# Variants of a minibinder against Protein yippee-like

The target was Protein yippee-like, from Eumetazoa: MGRIFLDHIGGSRLFSCAACDTILTNRSELISTRFTGATGRAFLFNRVVNLSYRYDVQDRVMLTGRHMVRDVSCKNCDAKLGWIYEFATEDNQRYKEGRVILERALVTESDGIDEHMGDD

The starting minibinder was: GKKKDILKVLKAADVTLEEVKKAAGEIVSEDKFLDILVKKGERGVYRIQVSDNVEFSVGADDEDPPFAVEVSRRYPLQ

This is the structural model for those sequences.
């Protein structure tokens, strides 16, 4: 690996890897804050960049049905960040497919370039 | 209720409550163990490694808000 190619994402409120500050997503991609992961509160995002996907598949059986997920980590520093939903058995859960959970404790939120929203 | 939810997920995942209890090191009755699981799940995330590739948890929530219960099985890349 001679070089890491990182993607850019815009927006006014950014979420970054807590370990290395690599930008991952922004607040406009946030779907829900009502999830829970291994470290506590977790956020569901529509789109996240700069991830590596782990090989292990997890078959999760829940009250809402079965899901298949993979853990995701930071592309830059390999810190574990959350998981991606690859499949859901129940139709009312398929909205999660392709979408990513980031655990709140494992990311930091910062201001982007949204100065106009706070100025007079 | 919450005890029924635990038993439903365990049945769907083909894991017995006794397997979970044994892995947790608990020697109490199954009903008492269900009380423990409900209480711990209401306070936060409680995880039990049932075997090398199977984990049971309460309190981890796929989405808000019902009482969360999950069995996770890990597989190598397919």
């Amino acid at each position: 690996m001679g070089r890491i190619f990182l993607d850019h994402i815009g927006g006014s409120r950014l979420f970054s890897c807590a370990a290395c500050d690599t930008i991952l997503t922004n607040r406009s991609e946030l779907i829900s804050t009502r999830f829970t992961g291994a470290t506590g509160r977790a956020f569901l995002f529509n789109r996240v960049v700069n991830l590596s996907y782990r090989y292990d598949v997890q078959d999760r059986v829940m009250l809402t049905g079965r899901h298949m997920v993979r853990d995701v980590s930071c592309k830059n520093c390999d810190a574990k960040l959350g998981w991606i939903y690859e499949f859901a058995t129940e139709d009312n859960q398929r909205y999660k497919e392709g979408r990513v959970i980031l655990e709140r404790a494992l990311v930091t939120e910062s201001d982007g370039i949204d100065e106009h929203m706070g100025d007079d | 209720g919450k005890k029924k939810d635990i038993l439903k997920v365990l049945k769907a995942a083909d894991v017995t409550l006794e397997e979970v209890k044994k892995a947790a090191g608990e020697i109490v009755s199954e009903d008492k163990f269900l009380d423990i699981l409900v209480k711990k799940g209401e306070r936060g995330v409680y995880r039990i490694q049932v075997s090398d590739n199977v984990e049971f948890s309460v309190g981890a929530d796929d989405e808000d808000p019902p009482f969360a219960v999950e069995v996770s099985r890990r597989y190598p890349l397919q």

All structures and binding effects described here were computed, and none was measured.

## p.Asp61Phe + p.Glu63Asp + p.Ala68Asp

These edits to the binder made the modelled interaction much weaker, and the starting design remained the current lead. In one binder loop, Asp61 had formed a backbone hydrogen bond with target Thr36, while Glu63 lay against target Phe35 and hydrogen-bonded to target Tyr95. Ala68, in the third strand, had no stable contact. The variant could not be placed reliably, but the shorter Asp63 may have fallen short of its partners.

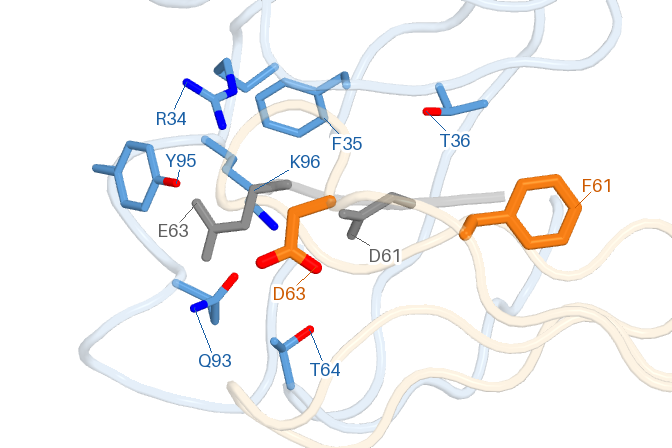
Binder edits p.Asp61Phe + p.Glu63Asp are overlaid on the earlier pose near target Phe35, Thr36 and Tyr95, with old side chains gray, new ones orange and target residues blue. These views use one predicted model apiece and draw its polar contacts as dashes; the description keeps to bonds found in a majority of the models.

## p.Val9Ala + p.Glu70His + p.Arg73Glu

By the score, this variant was far inferior, and its position was uncertain. Val9, in the binder's first helix, had rested against target Val61, Met62 and Leu63. In the third strand, Glu70 had formed a salt bridge with target Arg60, and Arg73 had paired its backbone with target Asp59. Less hydrophobic surface, a missing negative charge and a new acid near that aspartate were all plausible costs.

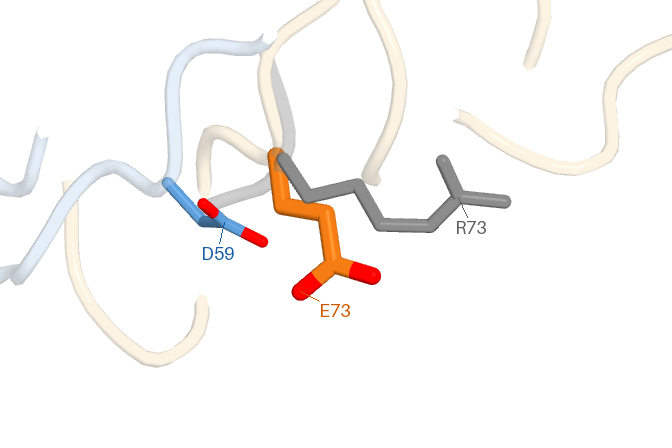
Binder edit p.Arg73Glu is overlaid on the earlier pose beside target Asp59.

## p.Ala13Val + p.Asp61Tyr + p.Val69Gly

The modelled interaction weakened sharply, leaving no dependable binding arrangement. Binder Ala13, in the first helix, had touched target Val61, and binder Val69 had touched target Leu63. Valine might have crowded the first site, while glycine could have loosened the third strand. The effect of tyrosine on the loop's bond to target Thr36 could not be separated from these.

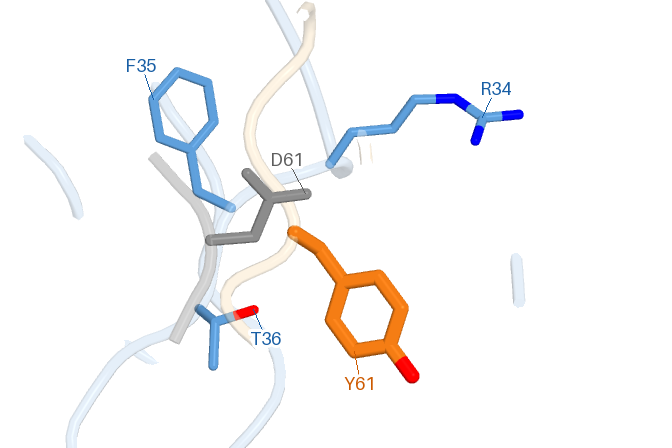
Binder edit p.Asp61Tyr is shown with target Arg34, Phe35 and Thr36.

## p.Ala13Tyr + p.Asp61Pro + p.Asp64Tyr

This combination was also far inferior by the score and found no convincing placement. Binder Tyr13 added bulk where alanine had met target Val61. In the binder loop, Tyr64 could not reproduce aspartate's salt bridge with target Arg34. Proline, which restricts the backbone and lacks an amide hydrogen, may have disturbed the pairing with target Thr36.

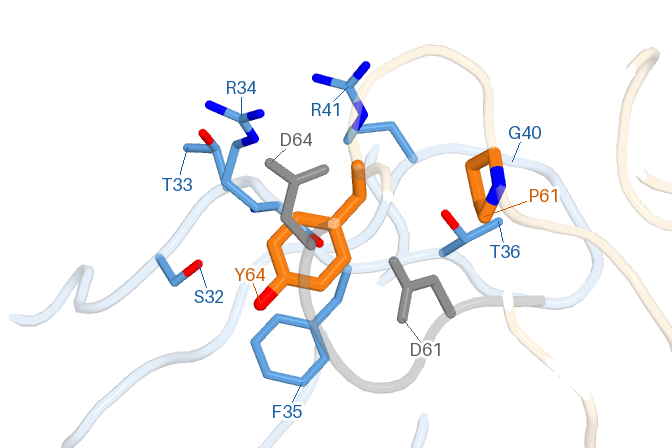
Binder edits p.Asp61Pro + p.Asp64Tyr are overlaid on the earlier pose near target Arg34, Phe35 and Thr36.

## p.Val45Ile + p.Val54Thr + p.Asp61Tyr + p.Ala68Leu

The modelled interaction grew stronger, and this variant became the current lead. Binder Ile45, in a loop, settled against target Thr36, which valine had only grazed. Binder Tyr61 gave up the backbone bond to that threonine and lay against target Thr39 and Gly40. Leu68 of the binder brushed target Thr36 and Met62, while Thr54, in its second strand, made no lasting contact.

Larger side chains around this target loop may have outweighed the loss of contact between binder Val69 and target Leu63. Since p.Asp61Tyr had also appeared in a much poorer variant, the accompanying edits evidently mattered.

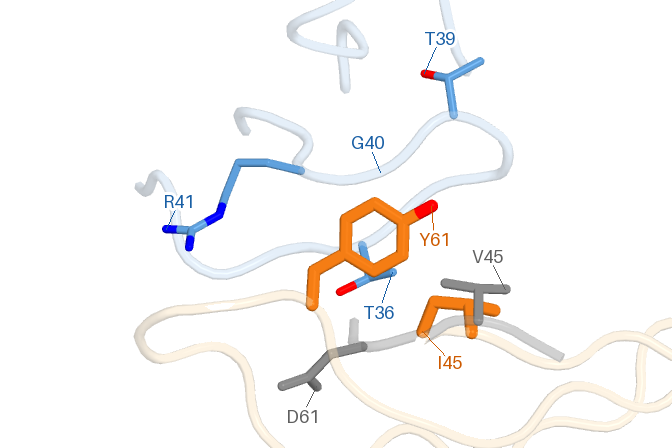
Binder edits p.Val45Ile + p.Asp61Tyr are shown near target Thr36, Thr39 and Gly40, with the old binder overlaid on the new pose.

## p.Asp5Tyr + p.Pro65Glu + p.Arg73Tyr

Against the new lead, the modelled interaction was much weaker, and the lead was kept. Binder Asp5, in the first helix, had leaned on target Leu63, the loop residue Pro65 had skimmed target Thr36 and Arg41, and binder Arg73 had backbone-bonded to target Asp59. Two bulky rings and a more flexible loop could each have interfered, but no trustworthy pose emerged to show how.

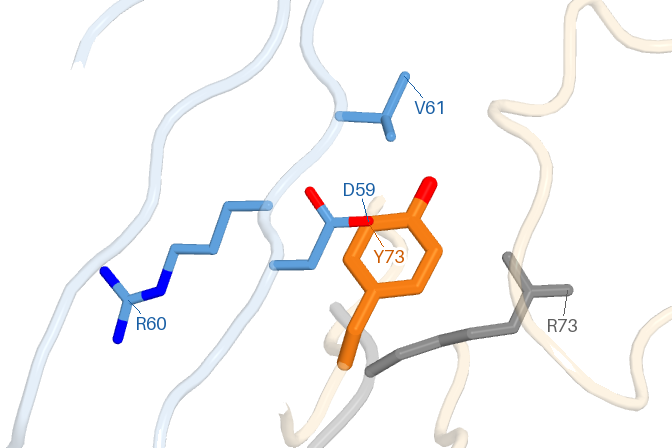
Binder edit p.Arg73Tyr is overlaid on the earlier pose near target Asp59, Arg60 and Val61.

## p.Ile45His + p.Glu63Gln + p.Ser72Asp + p.Leu77Asp

The score judged this variant inferior. In the binder's third strand, Asp72 traded serine's hydrogen bond to target Gln58 for packing against it and a salt bridge with target Arg60. Binder Gln63 gained a faint contact with target Phe35. However, binder His45 left target Thr36 and only grazed target Ala38, and Asp77, near the binder's end, lost leucine's light contact with target Tyr55 and Asp56. The new salt bridge was apparently insufficient compensation.

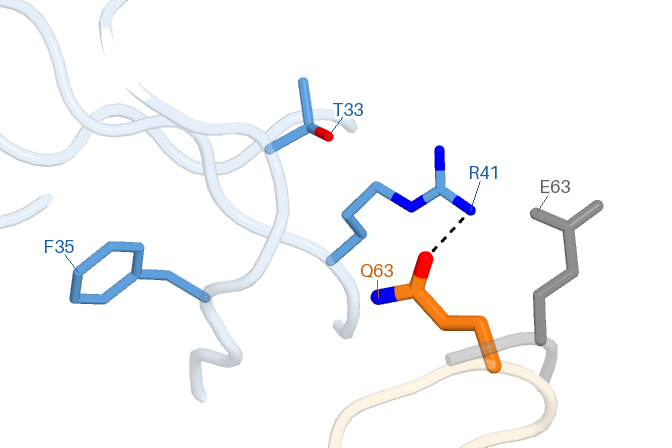
Binder edit p.Glu63Gln is shown with target Thr33, Phe35 and Arg41.

## p.Glu70Gln + p.Arg73Asp + p.Leu77Asp

A large weakening of the modelled interaction followed. Binder Gln70 still lay against target Arg60 and Met62, binder Asp73 kept the backbone bond with target Asp59, and binder Glu63 gained contact with target Arg34. Binder Asp77 again had no stable partner. These contacts explained little of the decline. Charge may have contributed, since the edits removed an acid beside target Arg60 and added acids near target Asp56 and Asp59.

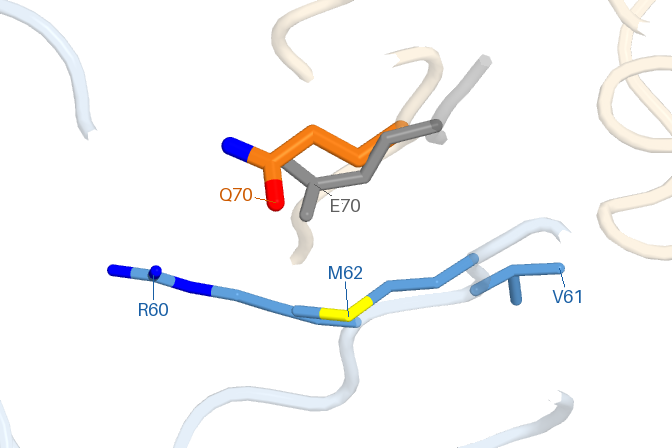
Binder edit p.Glu70Gln is shown with target Arg60, Val61 and Met62.

## p.Arg47Phe + p.Glu63Asn + p.Ser72Thr

The result was far inferior by the score. In the current lead, Arg47 of the binder's first strand had touched target Ala38, binder Ser72 had hydrogen-bonded to target Gln58, and binder Glu63 had no persistent contact. Replacing a flexible cation with an aromatic ring was the most drastic chemical change, but without a reliable pose the cause remained unclear.

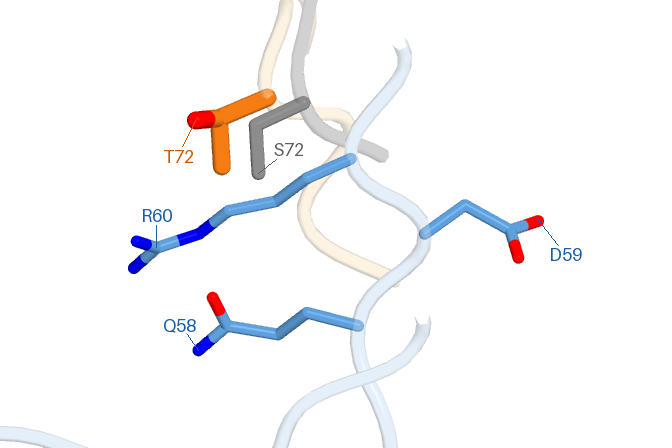
Binder edit p.Ser72Thr is shown with target Gln58, Asp59 and Arg60.

## p.Glu70Arg + p.Ser72Gly + p.Arg74Lys

With these third-strand edits, the modelled interaction became far weaker and the placement doubtful. Binder Arg70 put a positive charge where glutamate had met target Arg60, and Gly72 removed the hydroxyl beside target Gln58. Binder Arg74 had lain against target Asp56 and Gln58 and formed a salt bridge with target Asp71, despite the nearby target Arg54 and Lys80. Lysine preserved the charge, but perhaps not the hydrogen-bond geometry.

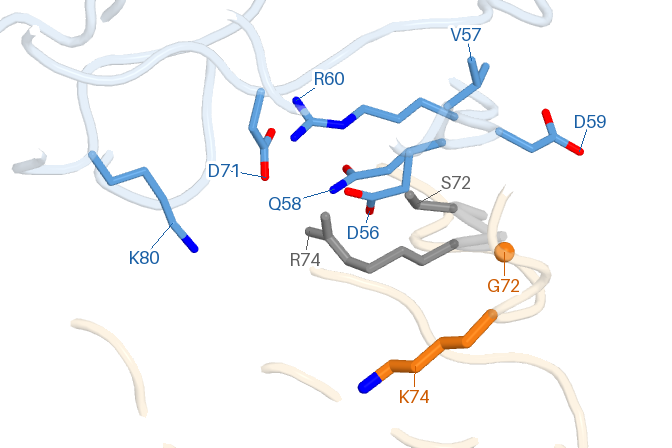
Binder edits p.Ser72Gly + p.Arg74Lys are shown with target Asp56, Gln58, Arg60, Asp71 and Lys80.

## p.Asp5Asn + p.Lys8Asp + p.Val71Leu

This variant proved much inferior by the score and lacked a credible pose. In the binder helix, Asp5 had rested on target Leu63 and Lys8 had brushed it. Binder Val71 had paired its backbone with target Val61. Leucine favors strands less than the β-branched valine and might have unsettled that pairing, although the altered helix charges could equally have contributed.

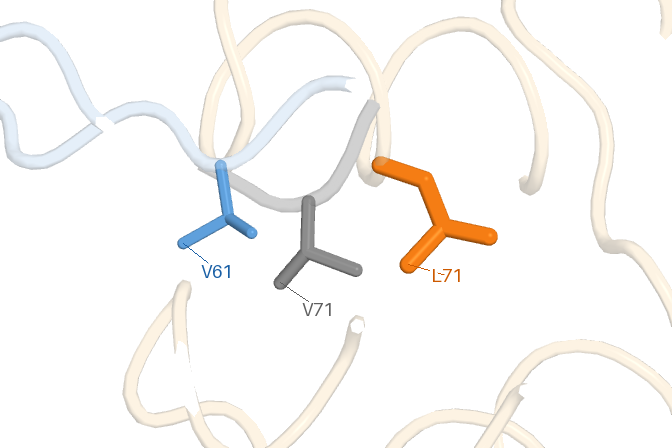
Binder edit p.Val71Leu is overlaid on the earlier pose beside target Val61.

## p.Ala60Gly + p.Ser72Thr + p.Leu77Ser

The modelled interaction strengthened, making this variant the current lead. Binder Thr72 packed against target Gln58 and Arg60 in place of serine's hydrogen bond, and binder Ser77 sat more closely on target Tyr55 than leucine had. Gly60, in the binder's second strand, made no regular contact, and binder Ile45 lost its packing on target Thr36. Threonine's methyl group and strand preference may have helped, though the same edit had earlier belonged to a far inferior combination.

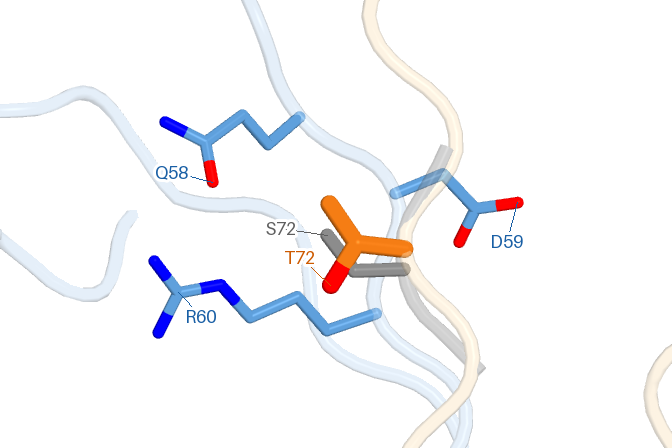
Binder edit p.Ser72Thr is shown beside target Gln58, Asp59 and Arg60.

## p.Lys8Ser + p.Ala12Tyr + p.Thr72Val + p.Pro76Gly

The modelled interaction was weaker than that of the current lead, which was retained. In the binder helix, Tyr12 gained packing on target Val61, but the short Ser8 scarcely reached target Leu63, where lysine now packed. Binder Val72 kept threonine's contacts with target Gln58 and Arg60, and binder Gly76 grazed target Asp56 as proline had. Binder Pro66 also lost contact with target Arg34 and Phe35, so the cost may have been spread across helix and loop.

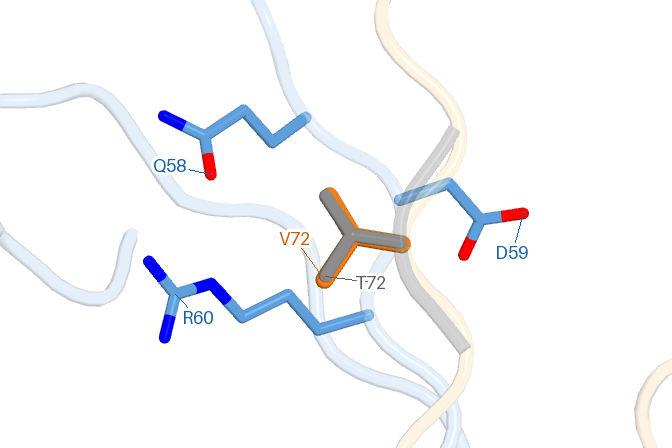
Binder edit p.Thr72Val is shown with target Gln58, Asp59 and Arg60.

## p.Pro66Tyr + p.Arg74Tyr + p.Ser77Ala

By the score, this variant was inferior. Binder Pro66 had lain against target Arg34 and Phe35 and made a backbone hydrogen bond to target Thr36, whereas tyrosine merely skimmed that arginine. Binder Tyr74 still touched target Gln58 but lost the salt bridge with target Asp71, and binder Ala77 stayed on target Tyr55. Elsewhere, binder Pro65 left target Arg41. These losses probably outweighed the contacts that binder Ile45 and Asp64 gained with target Thr36.

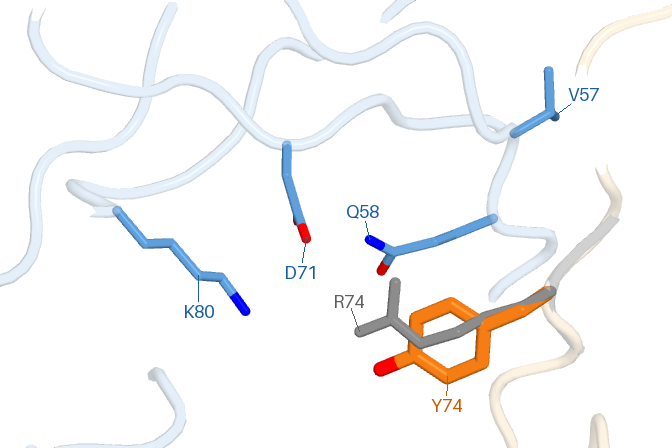
Binder edit p.Arg74Tyr is shown with target Gln58, Asp71 and Lys80.

## p.Arg47Lys + p.Ile48Val + p.Pro65Ser

This variant was superior by the score and became the current lead. The edited binder residues themselves touched little. Lys47 lost arginine's contact with target Ala38, neighboring Val48 had no consistent partner, and Ser65 only brushed target Thr64, where proline had rested on target Thr36 and Arg41.

The benefit seemed indirect, perhaps arising from a rearranged loop. Binder Tyr61 gained packing on target Arg34 and a backbone bond with target Thr36, to which binder Ile45 also returned. In exchange, binder Asp64 lost a salt bridge with target Arg41, and binder Pro66 left target Arg34 and Phe35.

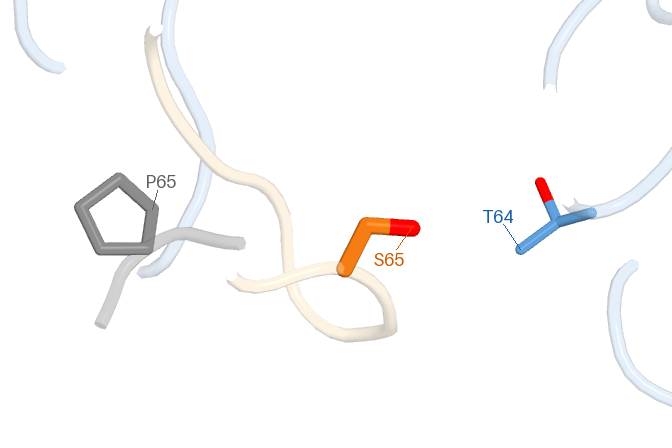
Binder edit p.Pro65Ser is shown near target Thr64, with the old binder overlaid on the new pose.

## p.Asp5Tyr + p.Tyr61Phe + p.Glu70Arg + p.Arg74Asn

The modelled interaction became much weaker, with no reliable placement, and the current lead stood. Binder Tyr5 again put bulk beside target Leu63, and Phe61 removed the hydroxyl from the binder residue lying against target Arg34 and Thr36. Binder Arg70 risked repelling target Arg60, while the neutral Asn74 could not form a salt bridge with target Asp71. No single edit could be held responsible.

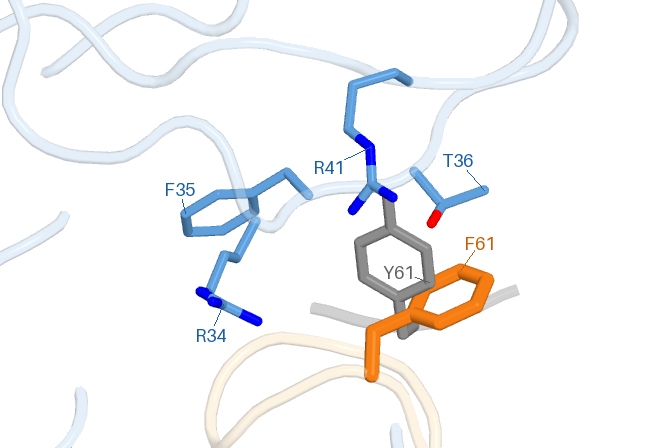
Binder edit p.Tyr61Phe is shown with target Arg34, Phe35, Thr36 and Arg41.

## The final design and the target's preferences

The best design carried p.Val45Ile + p.Arg47Lys + p.Ile48Val + p.Val54Thr + p.Ala60Gly + p.Asp61Tyr + p.Pro65Ser + p.Ala68Leu + p.Ser72Thr + p.Leu77Ser. Its interface was confidently predicted, and its modelled interaction was far stronger than at the start.

Its sequence was: GKKKDILKVLKAADVTLEEVKKAAGEIVSEDKFLDILVKKGERGIYKVQVSDNTEFSVGGYDEDSPFLVEVTRRYPSQ

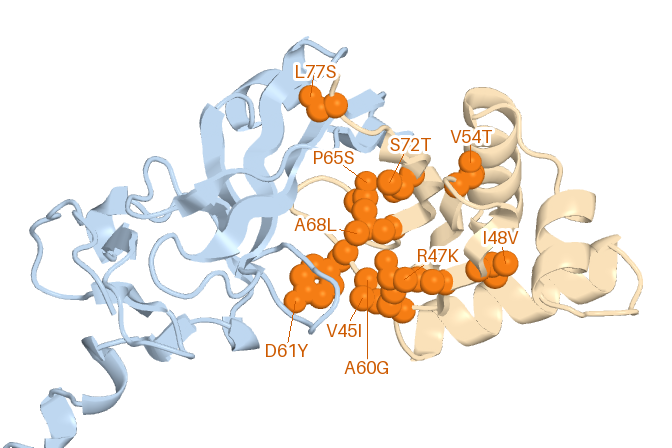
The final complex is shown with the target pale blue, the binder pale orange and the side chains that differ from the start as orange spheres.

Because edits always came in groups, the preferences at individual positions remained inferences. The predictions favored a binder strand whose Val71, Arg73 and Tyr75 paired through the backbone with target Val61, Asp59 and Val57. Along it, they favored acidic Glu70 beside target Arg60, Thr72 against target Gln58 and Arg60, and Arg74 reaching target Asp71, followed by a small Ser77 on target Tyr55.

The hydrophobic stretch from target Val61 to Leu63 was best covered by compact binder Val9 and Ala13, with Asp5 and Lys8 alongside. Around target Arg34 to Thr36, the predictions favored binder Ile45, aromatic Tyr61 and an acidic loop. There, binder Asp62 and Asp64 formed salt bridges with target Lys96, Asp64 also hydrogen-bonded to target Gln93 and Tyr95, and binder Glu63 bonded to target Ser32 and Arg34.

The computed results argued against combinations that put a positive charge at binder position 70, acids at 73 or 77, or larger side chains at 5 or 13, and against those that replaced binder Arg74.